A series of minibinder variants against a flavodoxin-like protein

The target is a flavodoxin-like domain-containing protein from Eubacteriales, and the chain shown may be one domain of it. Its sequence is: MKNLIVYYSMTGNTRVLAREIHRIAGGDLIEIEEIKKRSPNKMMGPAFEALIGKKSAIKPMDSIEKYDTILIGTPVWASRSTPAVNSFLSKAKLNGKKIYLFFTLADDKKPQSLIDSMTKRIEKHGARVEDSFFIQTSMKKLISPEELEKPLFEWLKNNLHI

The site is a largely hydrophobic helix and the loops near it. The starting design is a 70-residue minibinder with three helices: MTEEEKEEQNREIEEMFQKVVDSSKRGKPVYTPKVVAQMIKAMIKFFRGNGFYDQLESFIKIVERVLRRQ

Modelled complex:
Amino acid sequence: MKNLIVYYSMTGNTRVLAREIHRIAGGDLIEIEEIKKRSPNKMMGPAFEALIGKKSAIKPMDSIEKYDTILIGTPVWASRSTPAVNSFLSKAKLNGKKIYLFFTLADDKKPQSLIDSMTKRIEKHGARVEDSFFIQTSMKKLISPEELEKPLFEWLKNNLHI
Amino acid sequence: MTEEEKEEQNREIEEMFQKVVDSSKRGKPVYTPKVVAQMIKAMIKFFRGNGFYDQLESFIKIVERVLRRQ
């Protein structure tokens, strides 16, 4: 079994989460990189882009065909996935894959509406979304790996047989 | 962010939001009034949850201007 962890991060919080998944469960780790850099001081535009489902230009990425399981990570902007992740999803050949989703967001409540919409989009292309993980973060600070360890380990143990 | 950069961003967002609201008036709109309300709530929640209060205030003013043009 070969796992890919693929994610977008602007403030680093989703990157910390993705790296901790990688440390515990292994697999390959790939960051989705936007061509144009964003700043947390100018979030009106980016949040509105996410809200209306826009895609952004991202750097080329290697094929994902060799992976059986893909964990896809995104910060949640305005209750939506980010433009960078939207671009990844529009290009990725997900048919036949097992998908796990992971989220960072300012809310302490499960982002069920986003989970549902991403699940529909992903499964329309022949993949299966198995489960999701979320953690509350702030775009003004960086979450520590210690804050993640227990809930993340339990989730990975239940889902990835680690 | 300079005042000039804030004003340009606000004008661009206001234009985009005006188009969303205009589309909600058509017979089979992509953005129904319910969806538009959900979009407004999502933006407010995002700014408030992350403590972006200056941007929250700017967004509320944009919403007020767009909705009053109806």

On the target, the site includes the helical stretch from Met43 to Ile52 and loop residues such as Lys42, Trp77, Ala78, Asp107 and Met139. All structures, and all judgments of whether a mutation strengthens, weakens or preserves binding, are computed rather than measured. Mutations are always in the binder. Each variant is made from, and compared with, the template, which is the best design so far.

The first variant, p.Ala42Tyr, replaces a helix 2 alanine that rests against target Ala78. Predicted binding is about the same, and the template stays. The tyrosine also reaches target Leu51 and Ser79, but the binder loses hydrogen bonds to target Met139 and Lys140, so gains and losses may cancel.

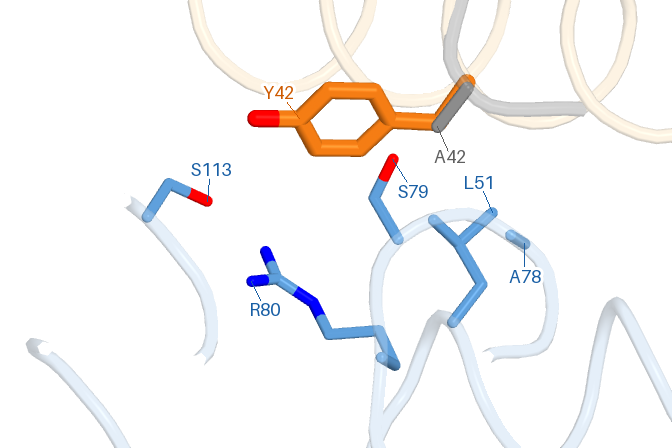
The p.Ala42Tyr mutation near target Leu51, Ala78 and Ser79, with the old side chain gray, the new one orange and target residues blue. In every panel, a dashed line is a polar contact in that particular model; the description keeps to bonds found in a majority of the models.

The pair p.Tyr31Phe and p.Ala42Leu changes the same alanine and a loop tyrosine that grazes target Ile52. Predicted affinity falls. Phe31 makes no lasting contact, and Leu42 meets target Leu51 and Ser79 instead of Ala78. Binder Ile13 also leaves target Phe48, among other losses, which suggests a shifted fit that either mutation could cause.

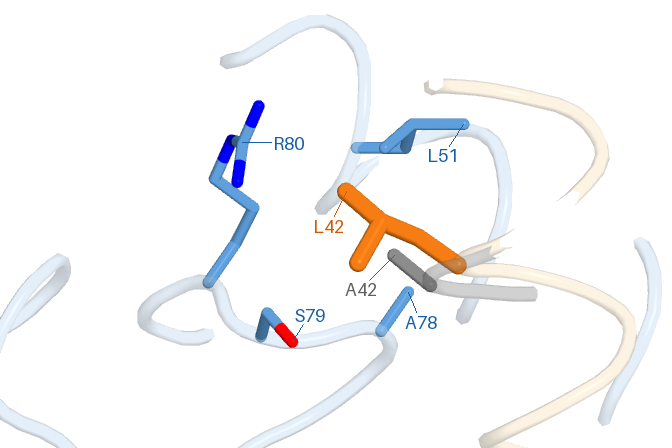
The p.Ala42Leu mutation beside target Leu51, Ala78 and Ser79.

In helix 1, p.Phe17Tyr adds a hydroxyl to a ring lying against target Phe48. The calculation disfavors it. The tyrosine keeps the same partner, so the contacts do not explain the result, though a polar group may be costly in such nonpolar surroundings.

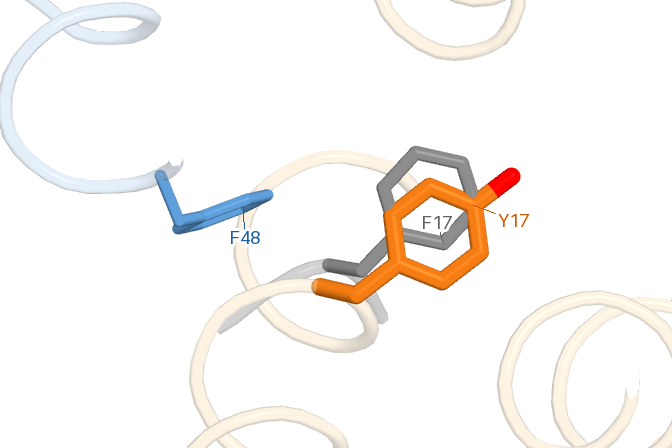
The p.Phe17Tyr mutation beside target Phe48.

Two helix 2 methionines change in p.Met39Phe and p.Met43Leu. Both touch target Leu51, and the second also touches target Ala47 and Phe48. This variant is expected to be a weaker binder. The new residues keep those partners, but binder Ile13 loses target Phe48. Flexible methionine may fit this surface better than a ring or a branched chain at one or both positions.

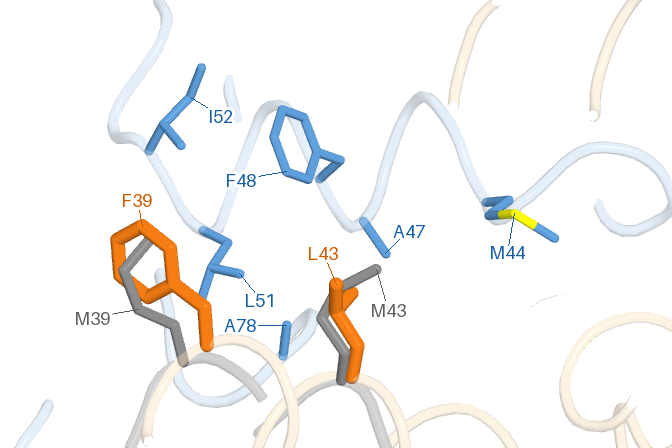
The p.Met39Phe and p.Met43Leu mutations near target Ala47, Phe48 and Leu51.

The mutations p.Glu5Lys and p.Gln9Val replace a helix 1 glutamate that forms a salt bridge with target Lys42 and a glutamine that lies against target Met44. Predicted binding is far weaker. The variant cannot be placed reliably on the target, so its contacts are unknown. Repulsion between the lysines is one plausible cause, and valine's short reach and modest helix propensity are others.

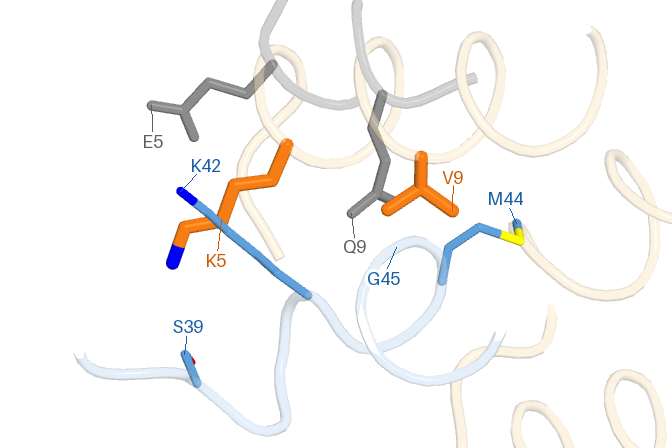
The p.Glu5Lys and p.Gln9Val mutations, overlaid on the template's pose, near target Lys42, Met44 and Gly45.

In helix 2, p.Lys45Arg replaces a lysine paired with target Asp107. Predicted affinity is essentially unchanged, and the mutation is not kept. Although still positive, the arginine makes no persistent target contact, which suggests that this salt bridge contributes little.

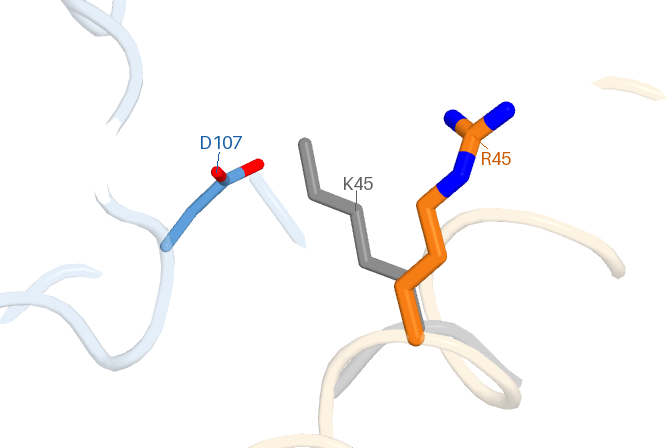
The p.Lys45Arg mutation near target Asp107.

Two residues along, p.Phe47Leu replaces a ring that touches target Met43 and Met44. Predicted affinity rises, and this variant becomes the template. Leucine touches only target Met44, but binder Met43 and Gln55 now also press against that residue, and Gln55 gains a hydrogen bond to the backbone of target Asn41. Hydrogen bonds to target Met139 and Lys140 are lost. The smaller side chain may let the binder settle more closely around target Met44, outweighing those losses.

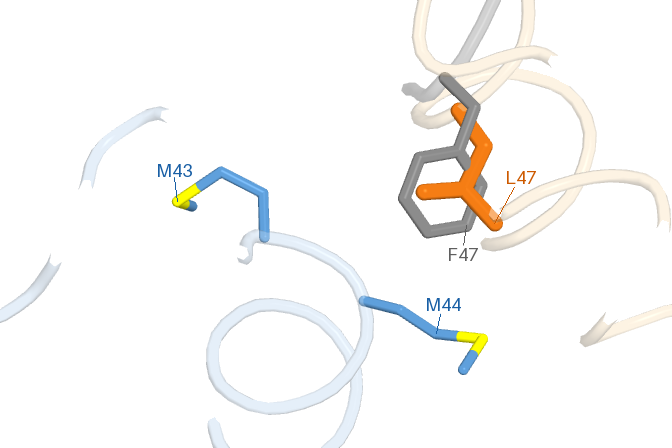
The p.Phe47Leu mutation beside target Met43 and Met44.

In this template, binder Gln9 touches target Met44 and hydrogen bonds to the backbone of Gly45, while binder Val36 in helix 2 has no stable target contact. With p.Gln9Glu and p.Val36Ile, predicted binding holds steady, and neither is kept. Glutamate reproduces the glutamine's contacts and isoleucine stays off the target, consistent with an undisturbed interface.

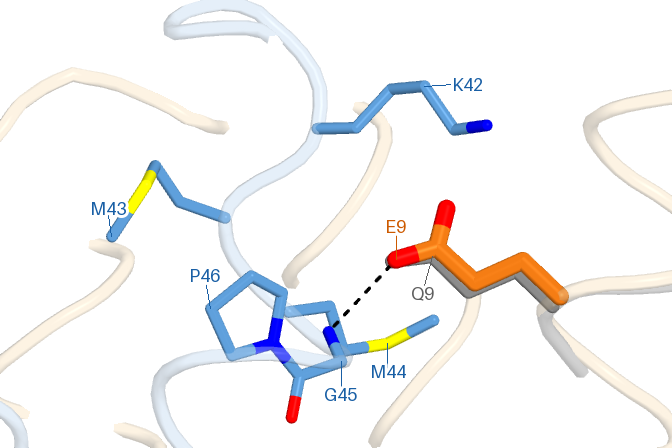
The p.Gln9Glu mutation near target Lys42, Met44 and Gly45.

The mutation p.Lys45Asn removes the charge facing target Asp107. The calculation neither favors nor disfavors it, so the lysine stays. Asparagine does not engage the target, a further sign that this salt bridge is dispensable, perhaps because water competes well for exposed charges.

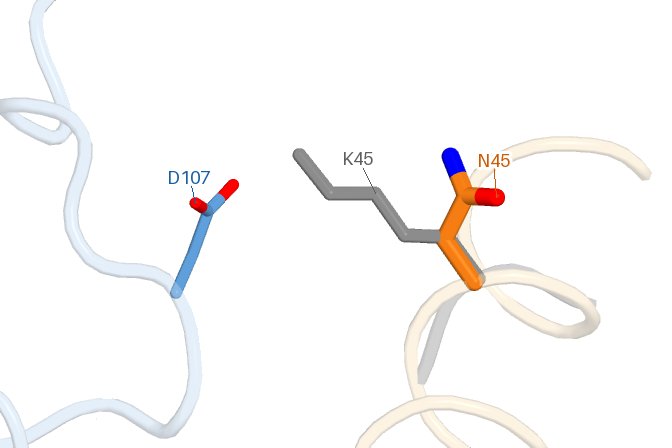
The p.Lys45Asn mutation near target Asp107.

The combination of p.Ala42Leu and p.Phe59Ile changes the alanine next to target Ala78 and a helix 3 ring spanning target Met44 and Phe48. Predicted affinity falls sharply. Leu42 again meets target Leu51 and Ser79, while Ile59 retains only target Met44. Binder Glu5 gains contact with target Lys42, but binder Ile13 loses target Phe48. Poorer coverage of Phe48 is a likely cost, and both mutations may contribute.

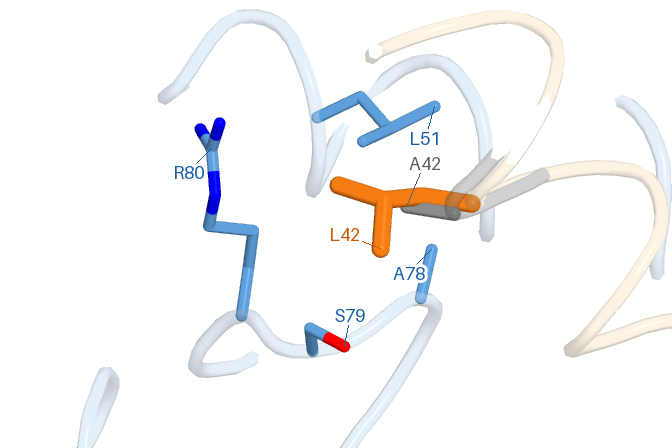
The p.Ala42Leu mutation among target Leu51, Ala78, Ser79 and Arg80.

Binder Val20 in helix 1 only brushes target Phe48 and Ile52, and binder Tyr31 brushes the latter. With p.Val20Phe and p.Tyr31Val, predicted binding is weaker. Phe20 now rests on target Ile52, Val31 has no regular partner, and binder Met39 gains target Phe48. These contacts offer no clear explanation, but the swap may disturb the binder's own packing.

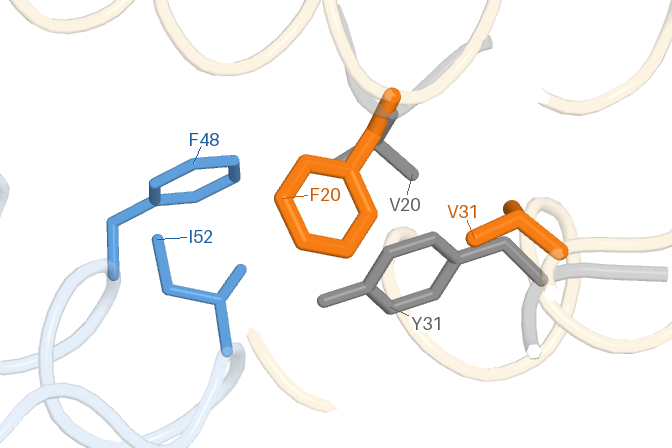
The p.Val20Phe and p.Tyr31Val mutations near target Phe48 and Ile52.

The mutations p.Leu47Glu and p.Phe52Arg replace the leucine on target Met44 and a loop phenylalanine touching target Met43 and Met139. The calculation strongly disfavors the pair. Glu47 scarcely reaches target Met44, and Arg52 holds no contact. Binder Gln55 loses its hydrogen bonds to the target backbone, although binder Met16 gains target Glu49. Charged groups are probably ill suited to this methionine-rich patch, where burial would strip them of water.

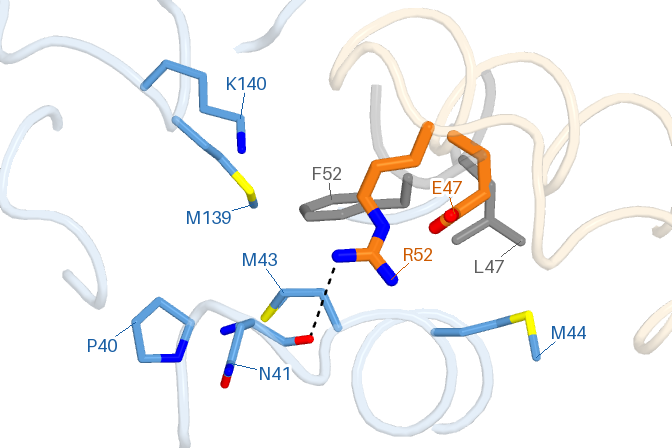
The p.Leu47Glu and p.Phe52Arg mutations near target Met43, Met44 and Met139.

The pair p.Ile13Val and p.Ala42Ile shortens a helix 1 residue lying against target Met44, Gly45 and Phe48, and enlarges the one beside target Ala78. Predicted binding is stronger, and both join Leu47 in the template. Val13 keeps target Met44 and Phe48, while Ile42 bridges target Leu51 and Ala78. Binder Gln9 adds packing against target Lys42 and Gly45 and a hydrogen bond to the Met44 backbone. Valine may let helix 1 approach more closely, and isoleucine may fill spare room, but their effects are not separated.

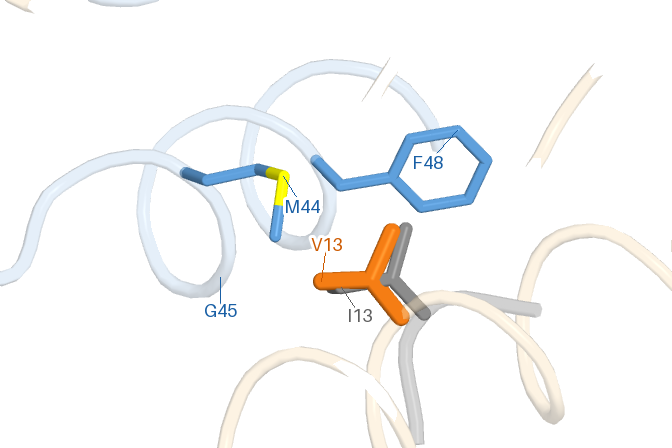
The p.Ile13Val mutation beside target Met44, Gly45 and Phe48.

The mutations p.Gln9Met and p.Val30Lys replace that glutamine, now hydrogen bonded to target Met44 and Gly45, and a loop valine without a consistent target partner. Predicted affinity stays level, and the template is retained. Methionine lies against target Lys42, Met44 and Gly45 without the hydrogen bonds, so packing can apparently stand in for them.

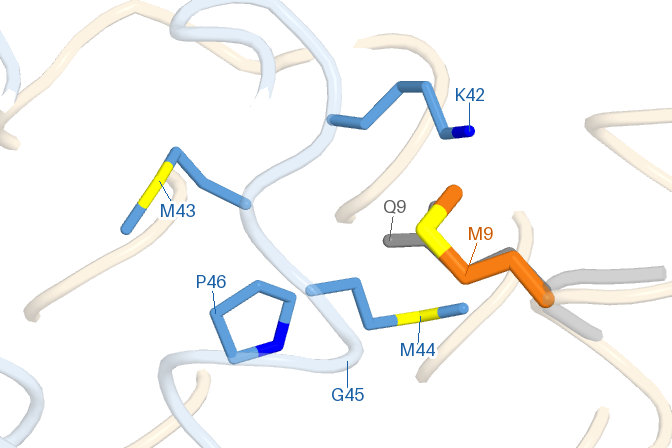
The p.Gln9Met mutation near target Lys42, Met44 and Gly45.

With p.Phe17Gly, a ring that meets target Phe48 is removed. The variant is expected to be a weaker binder. Glycine hardly reaches that residue and may also loosen helix 1. Together with the tyrosine result, this suggests a preference for a large, fully nonpolar side chain.

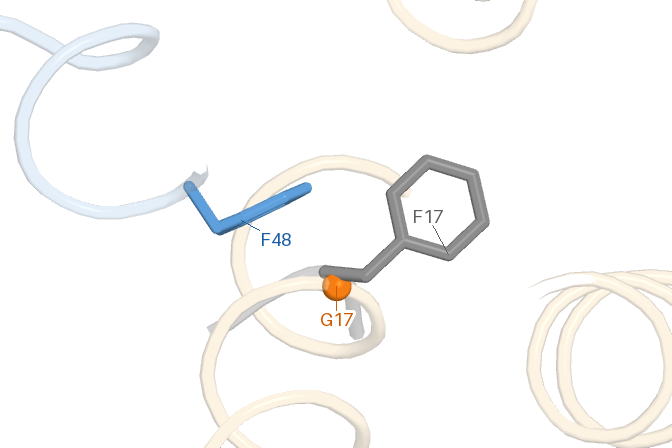
The p.Phe17Gly mutation beside target Phe48.

The variant carrying p.Val13Tyr and p.Tyr31Phe changes the valine on target Met44 and Phe48 and the tyrosine that skims target Ile52. Predicted affinity falls steeply. Tyr13 touches target Met44 and Gly45 but not Phe48, and Phe31 settles against target Ile52. Binder Gln9 loses its packing on target Met44 and its hydrogen bonds to the target backbone. A bulky residue at position 13 may push helix 1 away, though it is not tested alone.

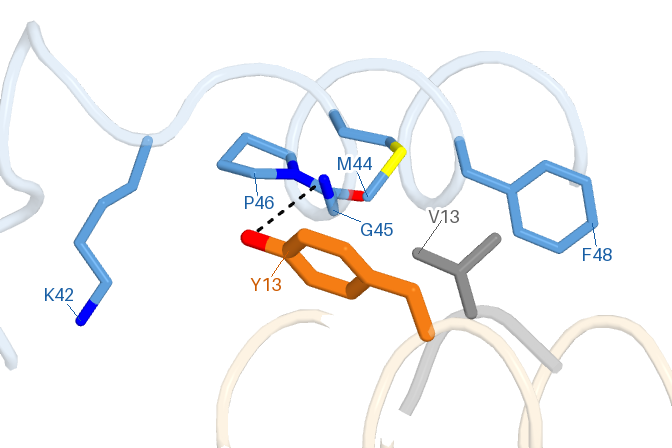
The p.Val13Tyr mutation near target Met44, Gly45 and Phe48.

In helix 1, p.Gln9Tyr and p.Met16Tyr replace the glutamine on target Lys42, Met44 and Gly45 and a methionine on target Phe48 and Glu49. Predicted binding is much weaker. Tyr9 keeps its partners and hydrogen bonds to their backbone, while Tyr16 retains only target Phe48. That ring gains binder Met39 but loses binder Val13 and Phe59. Disturbed packing around it may cost more than the added hydrogen bonding returns.

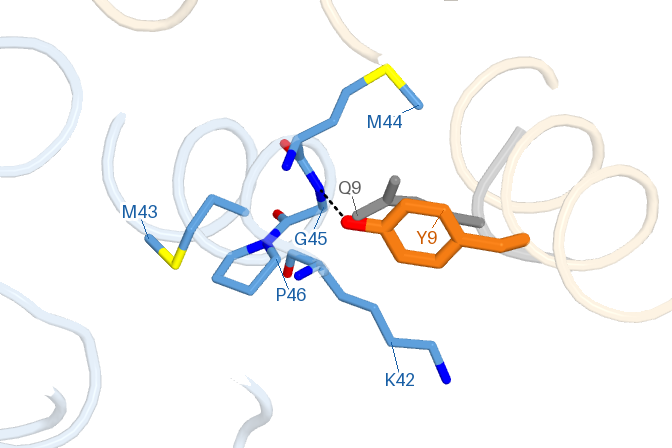
The p.Gln9Tyr mutation near target Lys42, Met44 and Gly45.

The pair p.Met1Leu and p.Phe59Ser alters the N-terminal residue, which touches target Lys42, and the ring across target Met44 and Phe48. It is heavily disfavored by the calculation. Leu1 adds target Asn41 and binder Leu47 gains target Met43, but Ser59 keeps only target Met44. Binder Gln9, Val20 and Met43 lose packing against target Gly45, Phe48 and Met44, respectively. As with isoleucine at position 59, the missing ring is a plausible cause, although each case includes another mutation.

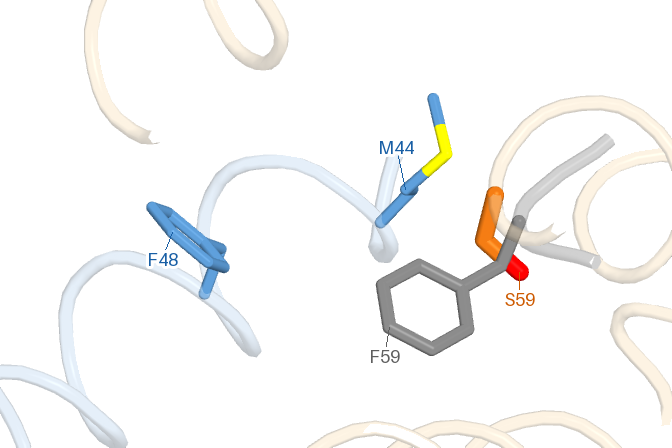
The p.Phe59Ser mutation beside target Met44 and Phe48.

The mutation p.Ile42Lys puts a charged residue in place of the isoleucine touching target Leu51 and Ala78. Predicted binding is comparable, and isoleucine is kept. The lysine contacts target Leu51 and Ser79, possibly using its hydrocarbon stem while its charge stays in water.

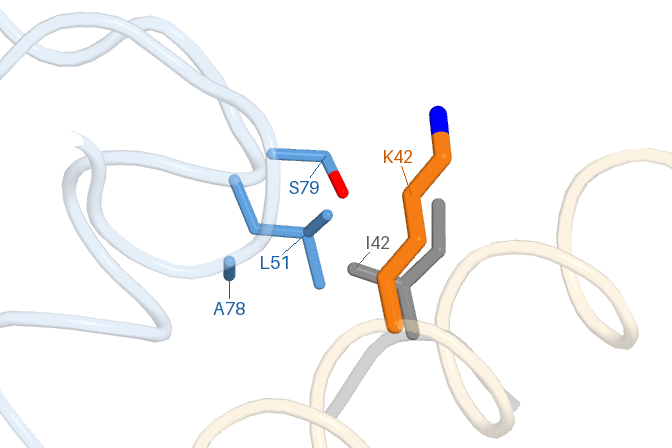
The p.Ile42Lys mutation near target Leu51, Ala78 and Ser79.

The best design overall carries p.Ile13Val, p.Ala42Ile and p.Phe47Leu. Its interface is modelled with confidence, and it is expected to be a far stronger binder than the starting design. Its sequence is: MTEEEKEEQNREVEEMFQKVVDSSKRGKPVYTPKVVAQMIKIMIKFLRGNGFYDQLESFIKIVERVLRRQ

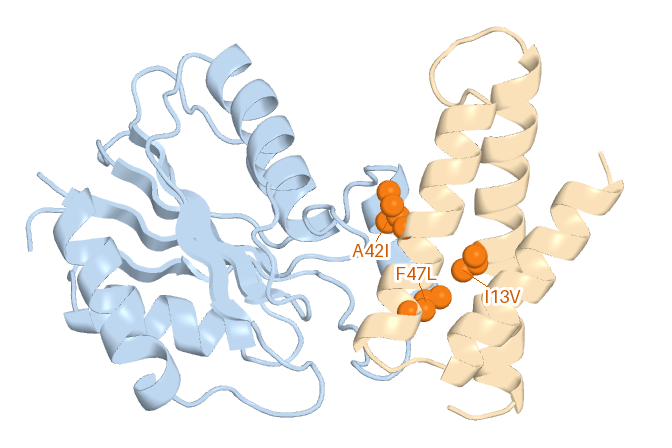
The final complex, with the target pale blue, the binder pale orange and side chains that differ from the start as orange spheres.

The predictions favor a close, nonpolar fit around target Met44 and Phe48. Binder Val13, Met43 and Phe59 touch both, with binder Leu47 on the methionine and binder Met16, Phe17 and Val20 on the ring. Moderate aliphatic side chains are preferred at binder positions 13 and 47, phenylalanine at 17 and 59, and methionine at 16, 39 and 43, although only the preferences at 17 and 47 rest on single mutations. Binder Phe46 and Phe52 cover target Met43 and Met139, and binder Gln55 hydrogen bonds to the target backbone, but positions 46 and 55 are not varied.

The calculation is more tolerant at binder position 45, whose salt bridge appears optional, at position 42, which accepts alanine, tyrosine, isoleucine or lysine, and at position 9, which accepts glutamate or methionine. It disfavors tyrosine or glycine at 17. With the caution due to paired mutations, it also argues against charges at 47 and 52, tyrosines at 9, 13 and 16, lysine at 5 with valine at 9, leucine at 42, and replacement of binder Tyr31 or Phe59. Added contacts alone do not reliably raise predicted affinity, and side chains sized to fit the target helix appear to matter more.